Engineer: The target is a dinitrogenase iron-molybdenum cofactor biosynthesis domain-containing protein from the TACK group.

Target sequence: MKYLIPLQENSGITSRISFHFGRSPYYAIVTHDQSADKIEMEIRSISSISHGELCGAGDLVEKAGVDAVIVKGIGPKAIQILRERGVKIYMTSSESLNQVIEEIKTGKLRSAGGDVLCR

Starting minibinder sequence: SNSPSSMRFEFTSKQYDIYARMAEEIEEQGGGYTDAELRAVAEELAEEYEDVDPEEAFRFLRSFR

Backbone model:
Amino acid sequence: MKYLIPLQENSGITSRISFHFGRSPYYAIVTHDQSADKIEMEIRSISSISHGELCGAGDLVEKAGVDAVIVKGIGPKAIQILRERGVKIYMTSSESLNQVIEEIKTGKLRSAGGDVLCR
Amino acid sequence: SNSPSSMRFEFTSKQYDIYARMAEEIEEQGGGYTDAELRAVAEELAEEYEDVDPEEAFRFLRSFR
């Protein structure tokens, strides 16, 4: 499964998670295949993903080619758009990318229910 | 000239644990390691763990600078 994680900065796995899914300067793209025991990680700028164009939540996940997002918060419009595209939404209280990768590795991701909080 | 590909990493779960712990230890010491110091750390990890490639470890540890 391939995940998109919004970041405040690019300092590798110590990068802090952004509260603003569609307006973050950087995103981690993490692929986890448990059966192959494989983790792939890359950090990209928003301009690298969008090719310098402004894009909404749906276009962002499509251009990143991800199956899911992991967020501290996400707005109701973005939730609807992602769900319509079959993109899974996970909520996290983790502060750093390393902590999120640990959630992925251990299968301790928390699905967004019907309700999510934007902070 | 594949600059973005130099920041892409592939790990097993065990490799990630080894590399992430070492990165945290370096950060706890205040960082500031030179390339030569990071390469020495990567080579020590490869001697300690069969699963560690020293060049991959060096690239990973350097990515936090």

Analyst: Every structure and binding outcome here is a prediction, with no measurement behind it.

Engineer: Take the binder mutations Phe9→Tyr/Phe11→Asn/Glu27→Asp. Phe9 and Phe11 form backbone hydrogen bonds with target Met41 and Ile39, Phe9 also packs against Met41, and Glu27 grazes target Thr14. Would this strengthen the predicted grip?

Analyst: No, it weakens it greatly, leaving no reliable pose. Making two side chains more polar where the binder's strand pairs with the target's may be costly, though the mutations can't be judged separately.

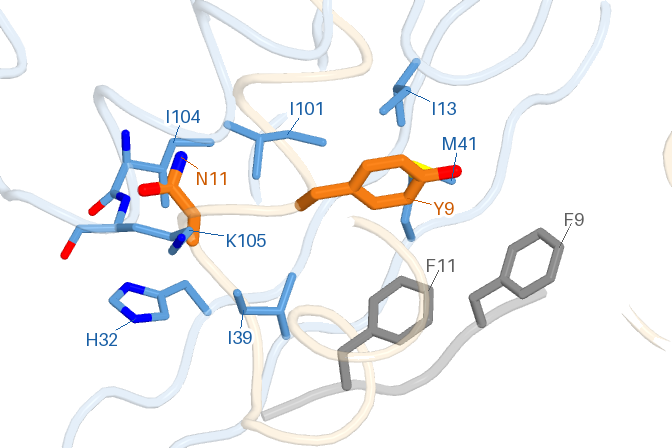
Phe9→Tyr/Phe11→Asn overlaid on the starting pose near target Ile39 and Met41, with old side chains gray, new ones orange and target residues blue. Each close-up shows one of several predicted models, with close polar atoms joined by dashes; the text counts only contacts that most of the models share.

Engineer: Evaluate Phe11→Leu/Asp17→Leu: predicted better, worse or equivalent? Phe11 pairs with target Ile39, and Asp17 forms a salt bridge with target Lys105, close to the like-charged Glu102.

Analyst: Much worse, with no dependable placement predicted. Losing the salt bridge, the aromatic ring or both could be responsible.

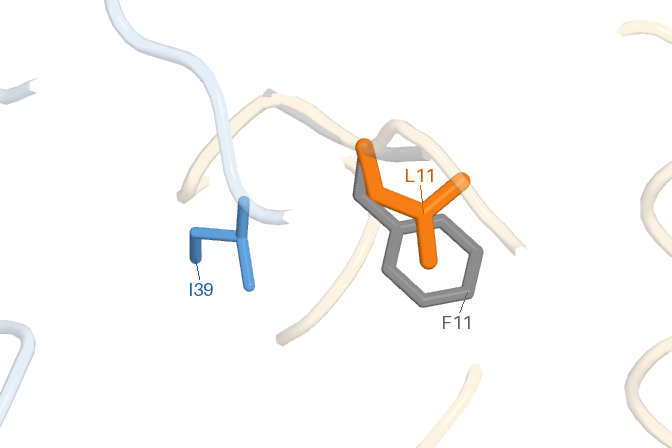
Phe11→Leu overlaid on the starting pose beside target Ile39.

Engineer: Before I order Phe9→His/Ser13→Asn/Tyr16→His, is it expected to hurt binding? Phe9 lies against target Met41, and Ser13 has a backbone hydrogen bond to Asp37. Tyr16 packs against target Ile13, Ile101 and Lys105 and hydrogen-bonds to Asn98.

Analyst: Yes, predicted binding suffers badly, and the docking becomes uncertain. Histidine is smaller and more polar than either ring it replaces, so it may cover these greasy surfaces poorly.

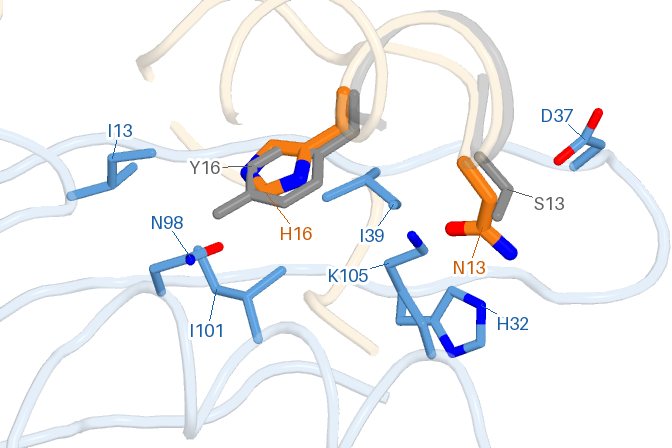
Tyr16→His and Ser13→Asn overlaid on the starting pose near target Ile13, Asp37, Ile101 and Lys105.

Engineer: Does Phe11→Glu/Phe60→Leu weaken or strengthen the modelled association? Phe11 pairs with the target strand, and Phe60 rests on target Ile13.

Analyst: It weakens it sharply, and no convincing complex emerges. A charge beside hydrophobic Ile39 is plausibly unfavorable, and leucine may cover less of Ile13.

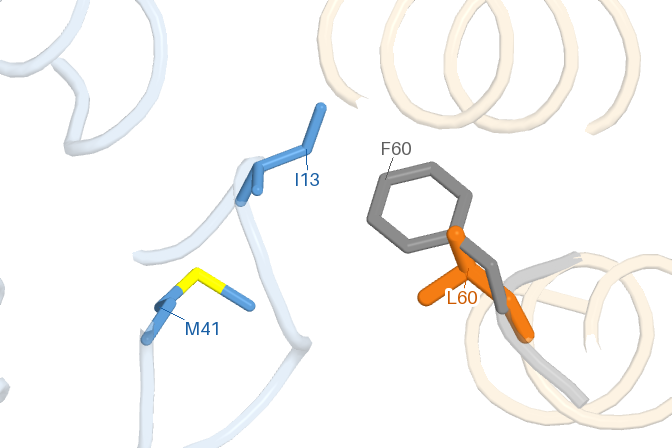
Phe60→Leu overlaid on the starting pose near target Ile13 and Met41.

Engineer: Up, down or flat: predicted binding after Tyr16→Ile/Ser63→Leu? Tyr16 spans target Ile13 and the helix carrying Ile101, while Ser63 brushes target Ser11 and Gly12.

Analyst: Far down, without a trustworthy pose. Isoleucine may lack the ring's reach, or leucine may crowd the target loop.

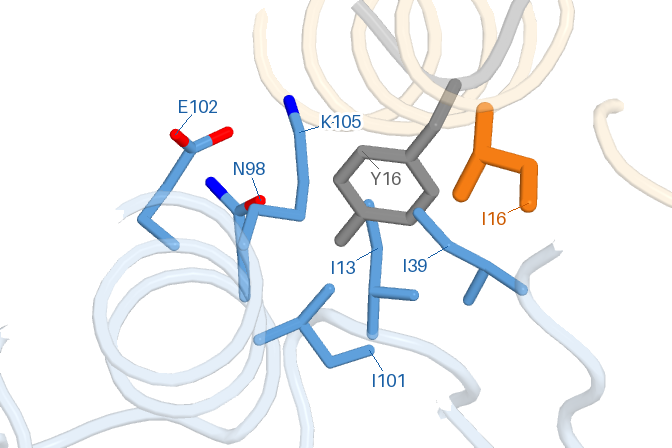
Tyr16→Ile overlaid on the starting pose among target Ile13, Asn98, Ile101 and Lys105.

Engineer: Would Phe11→His/Ser13→Gln tighten the predicted hold? The original residues make backbone hydrogen bonds to target Ile39 and Asp37, respectively.

Analyst: No, it loosens it severely, and the prediction settles on no clear arrangement. Both replacements can still make backbone bonds, so side-chain fit or the binder's local shape is the likelier problem.

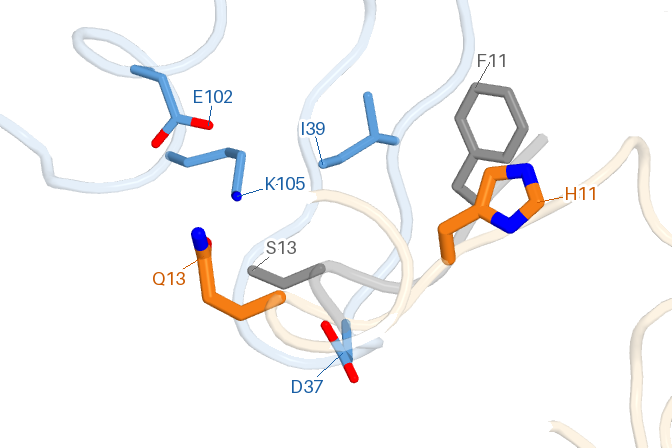
Phe11→His/Ser13→Gln overlaid on the starting pose near target Asp37, Ile39 and Lys105.

Engineer: How does Tyr16→Phe/Ala20→Met/Glu27→Arg rate in the predictions? Tyr16 hydrogen-bonds to target Asn98 besides packing, Ala20 skims target Ile13 and Asn98, and Glu27 grazes Thr14.

Analyst: About equivalent, so the starting sequence remains the working design. The pose shifts: Phe16 packs along the target helix, Met20 meets Asn98, and Arg27 finds no lasting partner. Binder Met7 gains a backbone bond to target Ile43, and Phe11 packs against Ile39 and Ile101. Those gains may offset the lost hydrogen bonds from Tyr16 and Glu24 to Asn98.

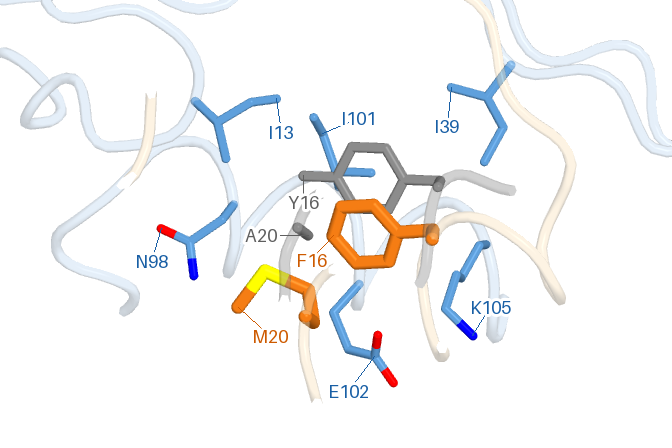
Tyr16→Phe and Ala20→Met near target Ile13, Asn98, Ile101 and Lys105.

Engineer: Is Glu24→Asn/Glu27→Ser expected to cost any binding? Glu24 hydrogen-bonds to target Asn98, and Glu27 only just reaches Thr14.

Analyst: No, it's predicted to be essentially neutral and isn't kept. Asn24 preserves the hydrogen bond and Ser27 the light touch, suggesting that neither negative charge matters much.

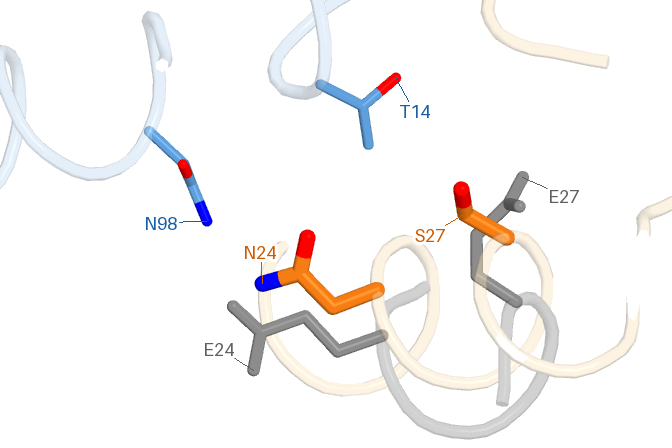
Glu24→Asn/Glu27→Ser with target Thr14 and Asn98.

Engineer: Does Phe9→Leu/Ser63→Gly weaken or strengthen the computed association? Phe9 both pairs with and packs against target Met41, and Ser63 brushes the loop at target Ser11 and Gly12.

Analyst: It strengthens it greatly in the prediction, and this becomes the working design. Leu9 keeps the backbone bond but gives up the packing, while Gly63 lightly touches target Asn10, Gly12 and Ile43. Binder Phe11 now packs against Ile39, and Phe64 against Met41. Trimming the two side chains may let those rings settle in, though neither mutation can take the credit alone.

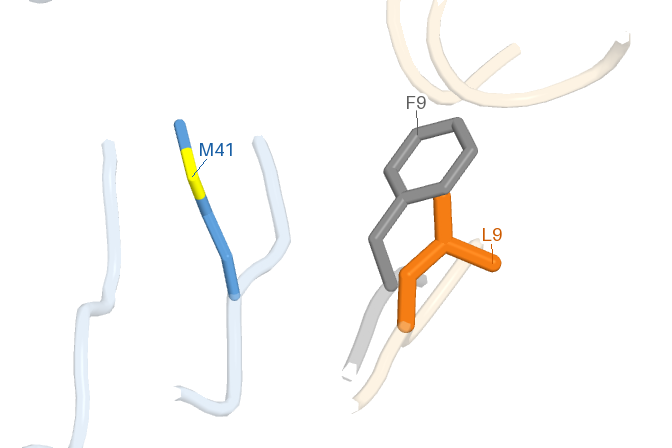
Phe9→Leu beside target Met41.

Engineer: Which way does predicted binding go with Tyr16→Phe/Glu47→Ala? Tyr16 now packs against target Ile13, Ile39 and Ile101 and bonds to Asn98. Glu47 has no stable target contact.

Analyst: Steeply down. Phe16 lies against Asn98, Ile101 and Lys105, losing the hydrogen bond and its packing on Ile13 and Ile39. Binder Ala23 also leaves Ile13. Ala47 stays clear of the target, so I suspect the repositioned ring, although an effect of Ala47 on the binder's fold remains possible.

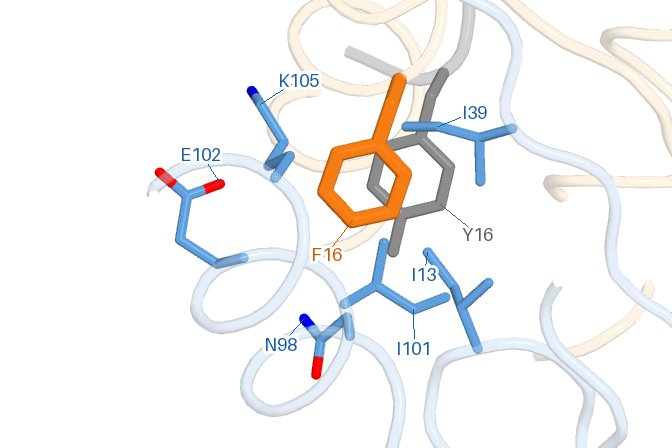
Tyr16→Phe among target Ile13, Ile39, Asn98 and Ile101.

Engineer: Would Met7→Leu/Tyr16→Phe improve the modelled grip? Met7 lightly touches target Met41, Glu42 and Ile43, and Tyr16 has the same partners as before.

Analyst: No, the modelled grip is much weaker. Leu7 adds a backbone bond to Ile43, but Phe16 loses Ile39 and the Asn98 hydrogen bond. Binder Ala23 leaves target Ile13, and Phe64 trades Met41 for Thr14. Longer strand pairing apparently can't repay the disturbed packing.

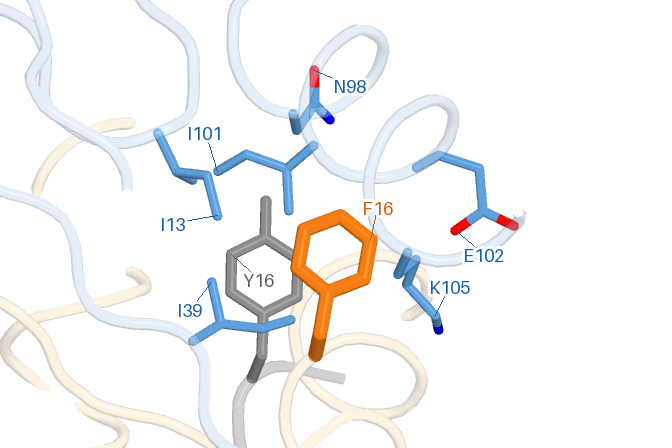
Tyr16→Phe with target Ile39, Asn98, Ile101 and Lys105.

Engineer: Evaluate the prediction for Glu10→Leu/Gly63→Lys. Glu10 packs and forms a salt bridge with target Lys38, near the like-charged Glu40. Gly63 sits lightly against the target loop.

Analyst: A far worse predicted binder. Leu10 packs against Glu40 without the salt bridge, and Lys63 merely grazes Gly12. Binder Phe64 swaps its packing on target Ile13 for a backbone bond. The lost charge pair and the added bulk at 63 are both plausible causes.

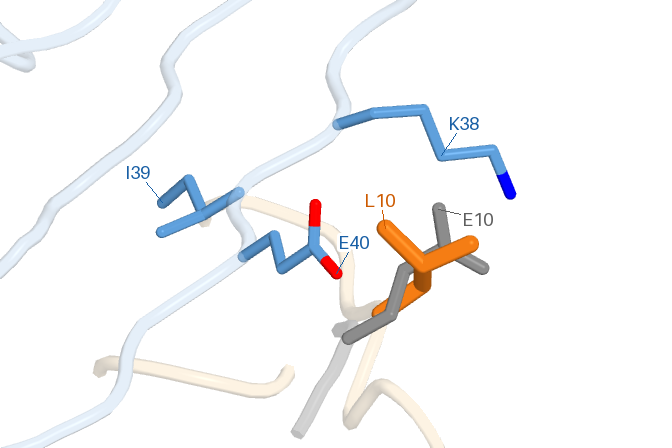
Glu10→Leu beside target Lys38, Ile39 and Glu40.

Engineer: Before Phe11→Leu/Tyr16→Phe goes on the order sheet, does it hurt predicted binding? Phe11 packs against target Ile39 and Met41, and Tyr16 contacts Ile13, Ile39, Ile101 and Asn98.

Analyst: Yes, heavily, by the prediction. Leu11 keeps its backbone bond but loses both packing contacts, suggesting it is too small. Phe16 extends to Met41 and Lys105 but cannot hydrogen-bond to Asn98. Phenylalanine at 16 was tolerated earlier in different company, so its cost may depend on its neighbors.

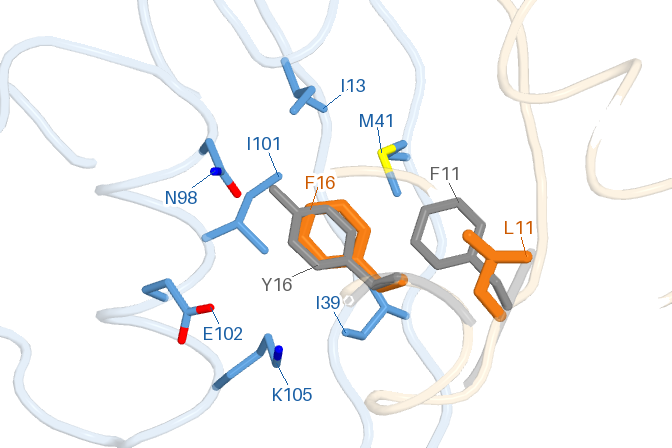
Tyr16→Phe and Phe11→Leu near target Ile39, Met41 and Ile101.

Engineer: Does Met7→Phe/Ser13→Asn/Phe64→Pro strengthen or weaken the expected association? Met7 skims the target strand, Ser13 bonds to target Asp37 and Lys105, and Phe64 covers target Ile13 and Met41.

Analyst: It's predicted to weaken it greatly. Phe7 packs against Gly12 and Met41 and pairs with Ile43, while Asn13 adds a bond to Asp37 but only packs against Lys105. Pro64 moves to Asn10 and Ser11, and binder Ala23 and Glu27 lose their packing on target Ile13 and Thr14. Uncovering Ile13 probably outweighs the additions.

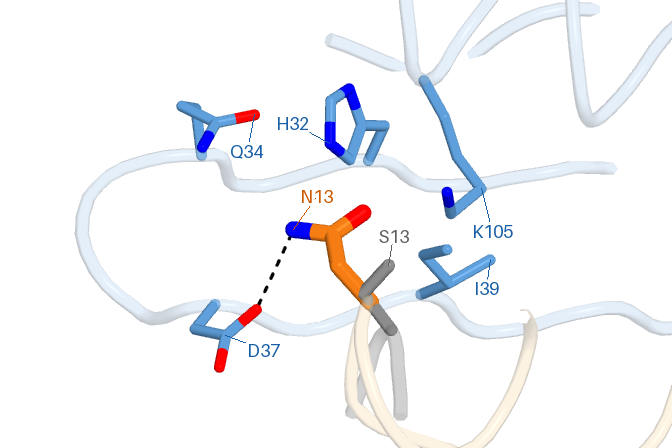
Ser13→Asn near target Asp37, Ile39 and Lys105.

Engineer: Up, down or flat for Thr12→Tyr/Tyr16→Glu in the predictions? Thr12 rests on target Asp37, and Tyr16 sits among the target's isoleucines.

Analyst: Far down, with no credible pose. Burying glutamate among isoleucines would be expensive, although the bulky Tyr12 may contribute too.

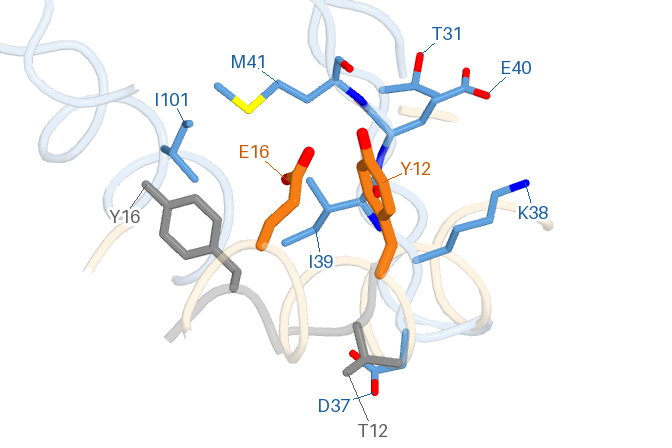
Tyr16→Glu and Thr12→Tyr overlaid on the working design's pose near target Asp37, Ile39 and Ile101.

Engineer: Would Leu9→Met/Gly63→Arg strengthen the computed grip? Leu9 pairs with target Met41, and Gly63 brushes Asn10, Gly12 and Ile43.

Analyst: No, the computed grip weakens. Met9 keeps the pairing, but Arg63 holds no target contact. Binder Phe60 gains Met41 and Phe64 gains Glu42, while Glu27 slips off Thr14. As with Lys63, Phe64 exchanges packing on target Ile13 for a backbone bond, hinting that a side chain at 63 rearranges this end of the binder.

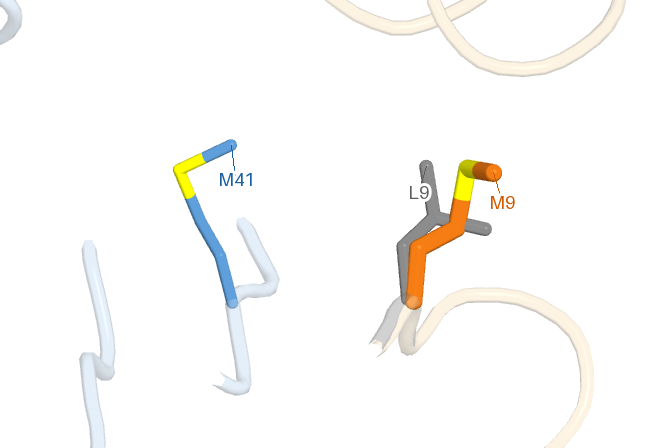
Leu9→Met beside target Met41.

Engineer: Predicted better, worse or equivalent: Glu10→Asn/Ala20→Phe/Glu24→Leu? Glu10 forms the salt bridge with target Lys38, Ala20 skims target Ile13 and Asn98, and Glu24 bonds to Asn98.

Analyst: Much worse, with no well-defined complex predicted. The salt bridge is no longer possible and Phe20 may be too bulky, but the three effects can't be separated.

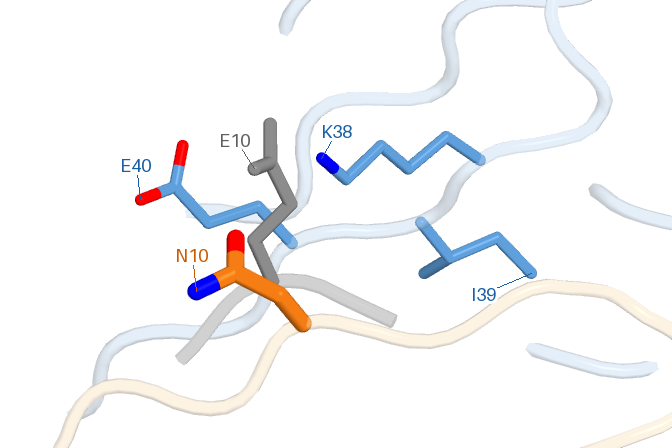
Glu10→Asn near target Lys38, Ile39 and Glu40.

Engineer: If I order Glu24→Leu/Glu27→Arg/Glu56→Leu, should I expect binding to suffer? Glu24 bonds to target Asn98, Glu27 packs against Thr14, and Glu56 has no persistent target contact.

Analyst: No, it's predicted to help, and this becomes the working design. Leu24 packs against target Ile13, Arg27 hydrogen-bonds to Ser11 and Thr14 while still packing on Thr14, and binder Phe64 gains Gly12. Leu56 stays off the target. Fuller coverage of the loop is the likely benefit, though no mutation is isolated. Tyr16 and position 24 both give up their bonds to Asn98, so those appear dispensable here.

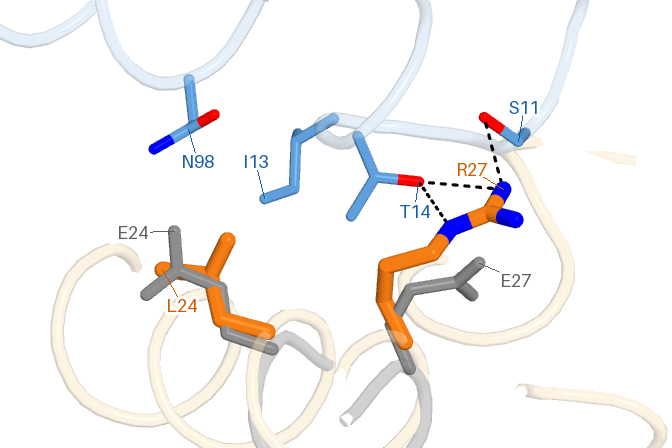
Glu24→Leu and Glu27→Arg with target Ser11, Ile13, Thr14 and Asn98.

Engineer: Does Ser13→Gly/Phe60→Trp/Gly63→Ala weaken or strengthen the predicted association? Ser13 bonds to target Asp37 and Lys105, Phe60 packs against target Ile13, and Gly63 now has a backbone bond to Asn10.

Analyst: It's predicted to weaken it greatly, so the working design stands. Gly13 bonds to both partners through backbone and Trp60 stays on Ile13, but Ala63 loses Asn10. Binder Thr12, Tyr16 and Phe64 lose packing on target Asp37, Ile39 and Gly12, respectively, despite new hydrogen bonds from Tyr16, Arg27 and Phe64. Even a methyl at 63 may disturb the fit, and Gly13 may loosen the binder's helix.

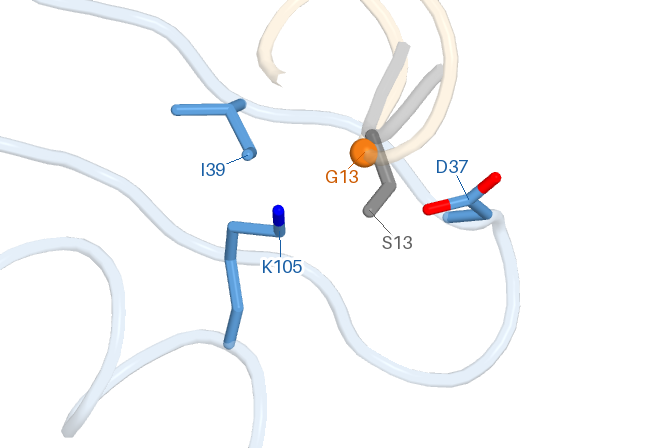
Ser13→Gly near target Asp37, Ile39 and Lys105.

Engineer: Which design comes out best overall?

Analyst: The one carrying Phe9→Leu/Glu24→Leu/Glu27→Arg/Glu56→Leu/Ser63→Gly. It has a confidently modelled interface and is predicted to bind far better than the start.

Its sequence: SNSPSSMRLEFTSKQYDIYARMALEIREQGGGYTDAELRAVAEELAEEYEDVDPELAFRFLRGFR

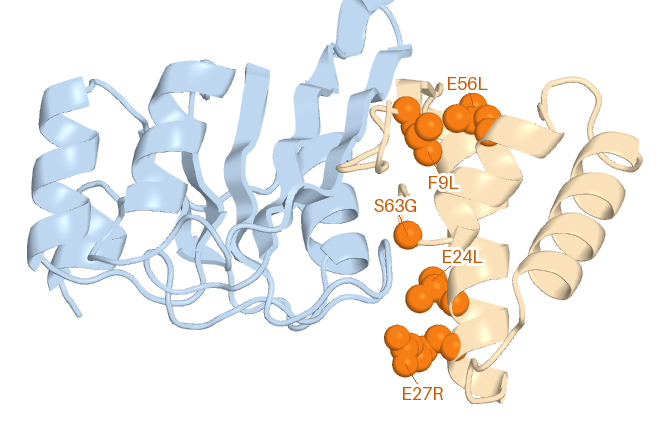
The final complex, with the target pale blue, the binder pale orange and side chains that differ from the start as orange spheres.

Engineer: So what does this target want from a binder?

Analyst: The predictions favor a short strand paired with target Ile39 and Met41, with hydrophobic side chains around it. On the binder, that means leucine at 9, phenylalanine at 11, and tyrosine at 16 against target Ile39, Ile101 and Lys105. They also favor surrounding target Ile13 with binder Ala23, Leu24, Phe60 and Phe64, while Arg27 and the Gly63 backbone hydrogen-bond to the same loop.

At the edges, the favored design keeps Ser13 against target Asp37 and Lys105, with salt bridges from binder Arg8 to target Glu42, Glu10 to Lys38, and Asp17 to Lys105.

The predictions argue against smaller or polar residues at 11, losing the six-membered ring at 16, restoring a side chain at 63, and trading hydrophobic packing for extra hydrogen bonds. Since every mutant combines mutations, these preferences for individual positions remain inferences.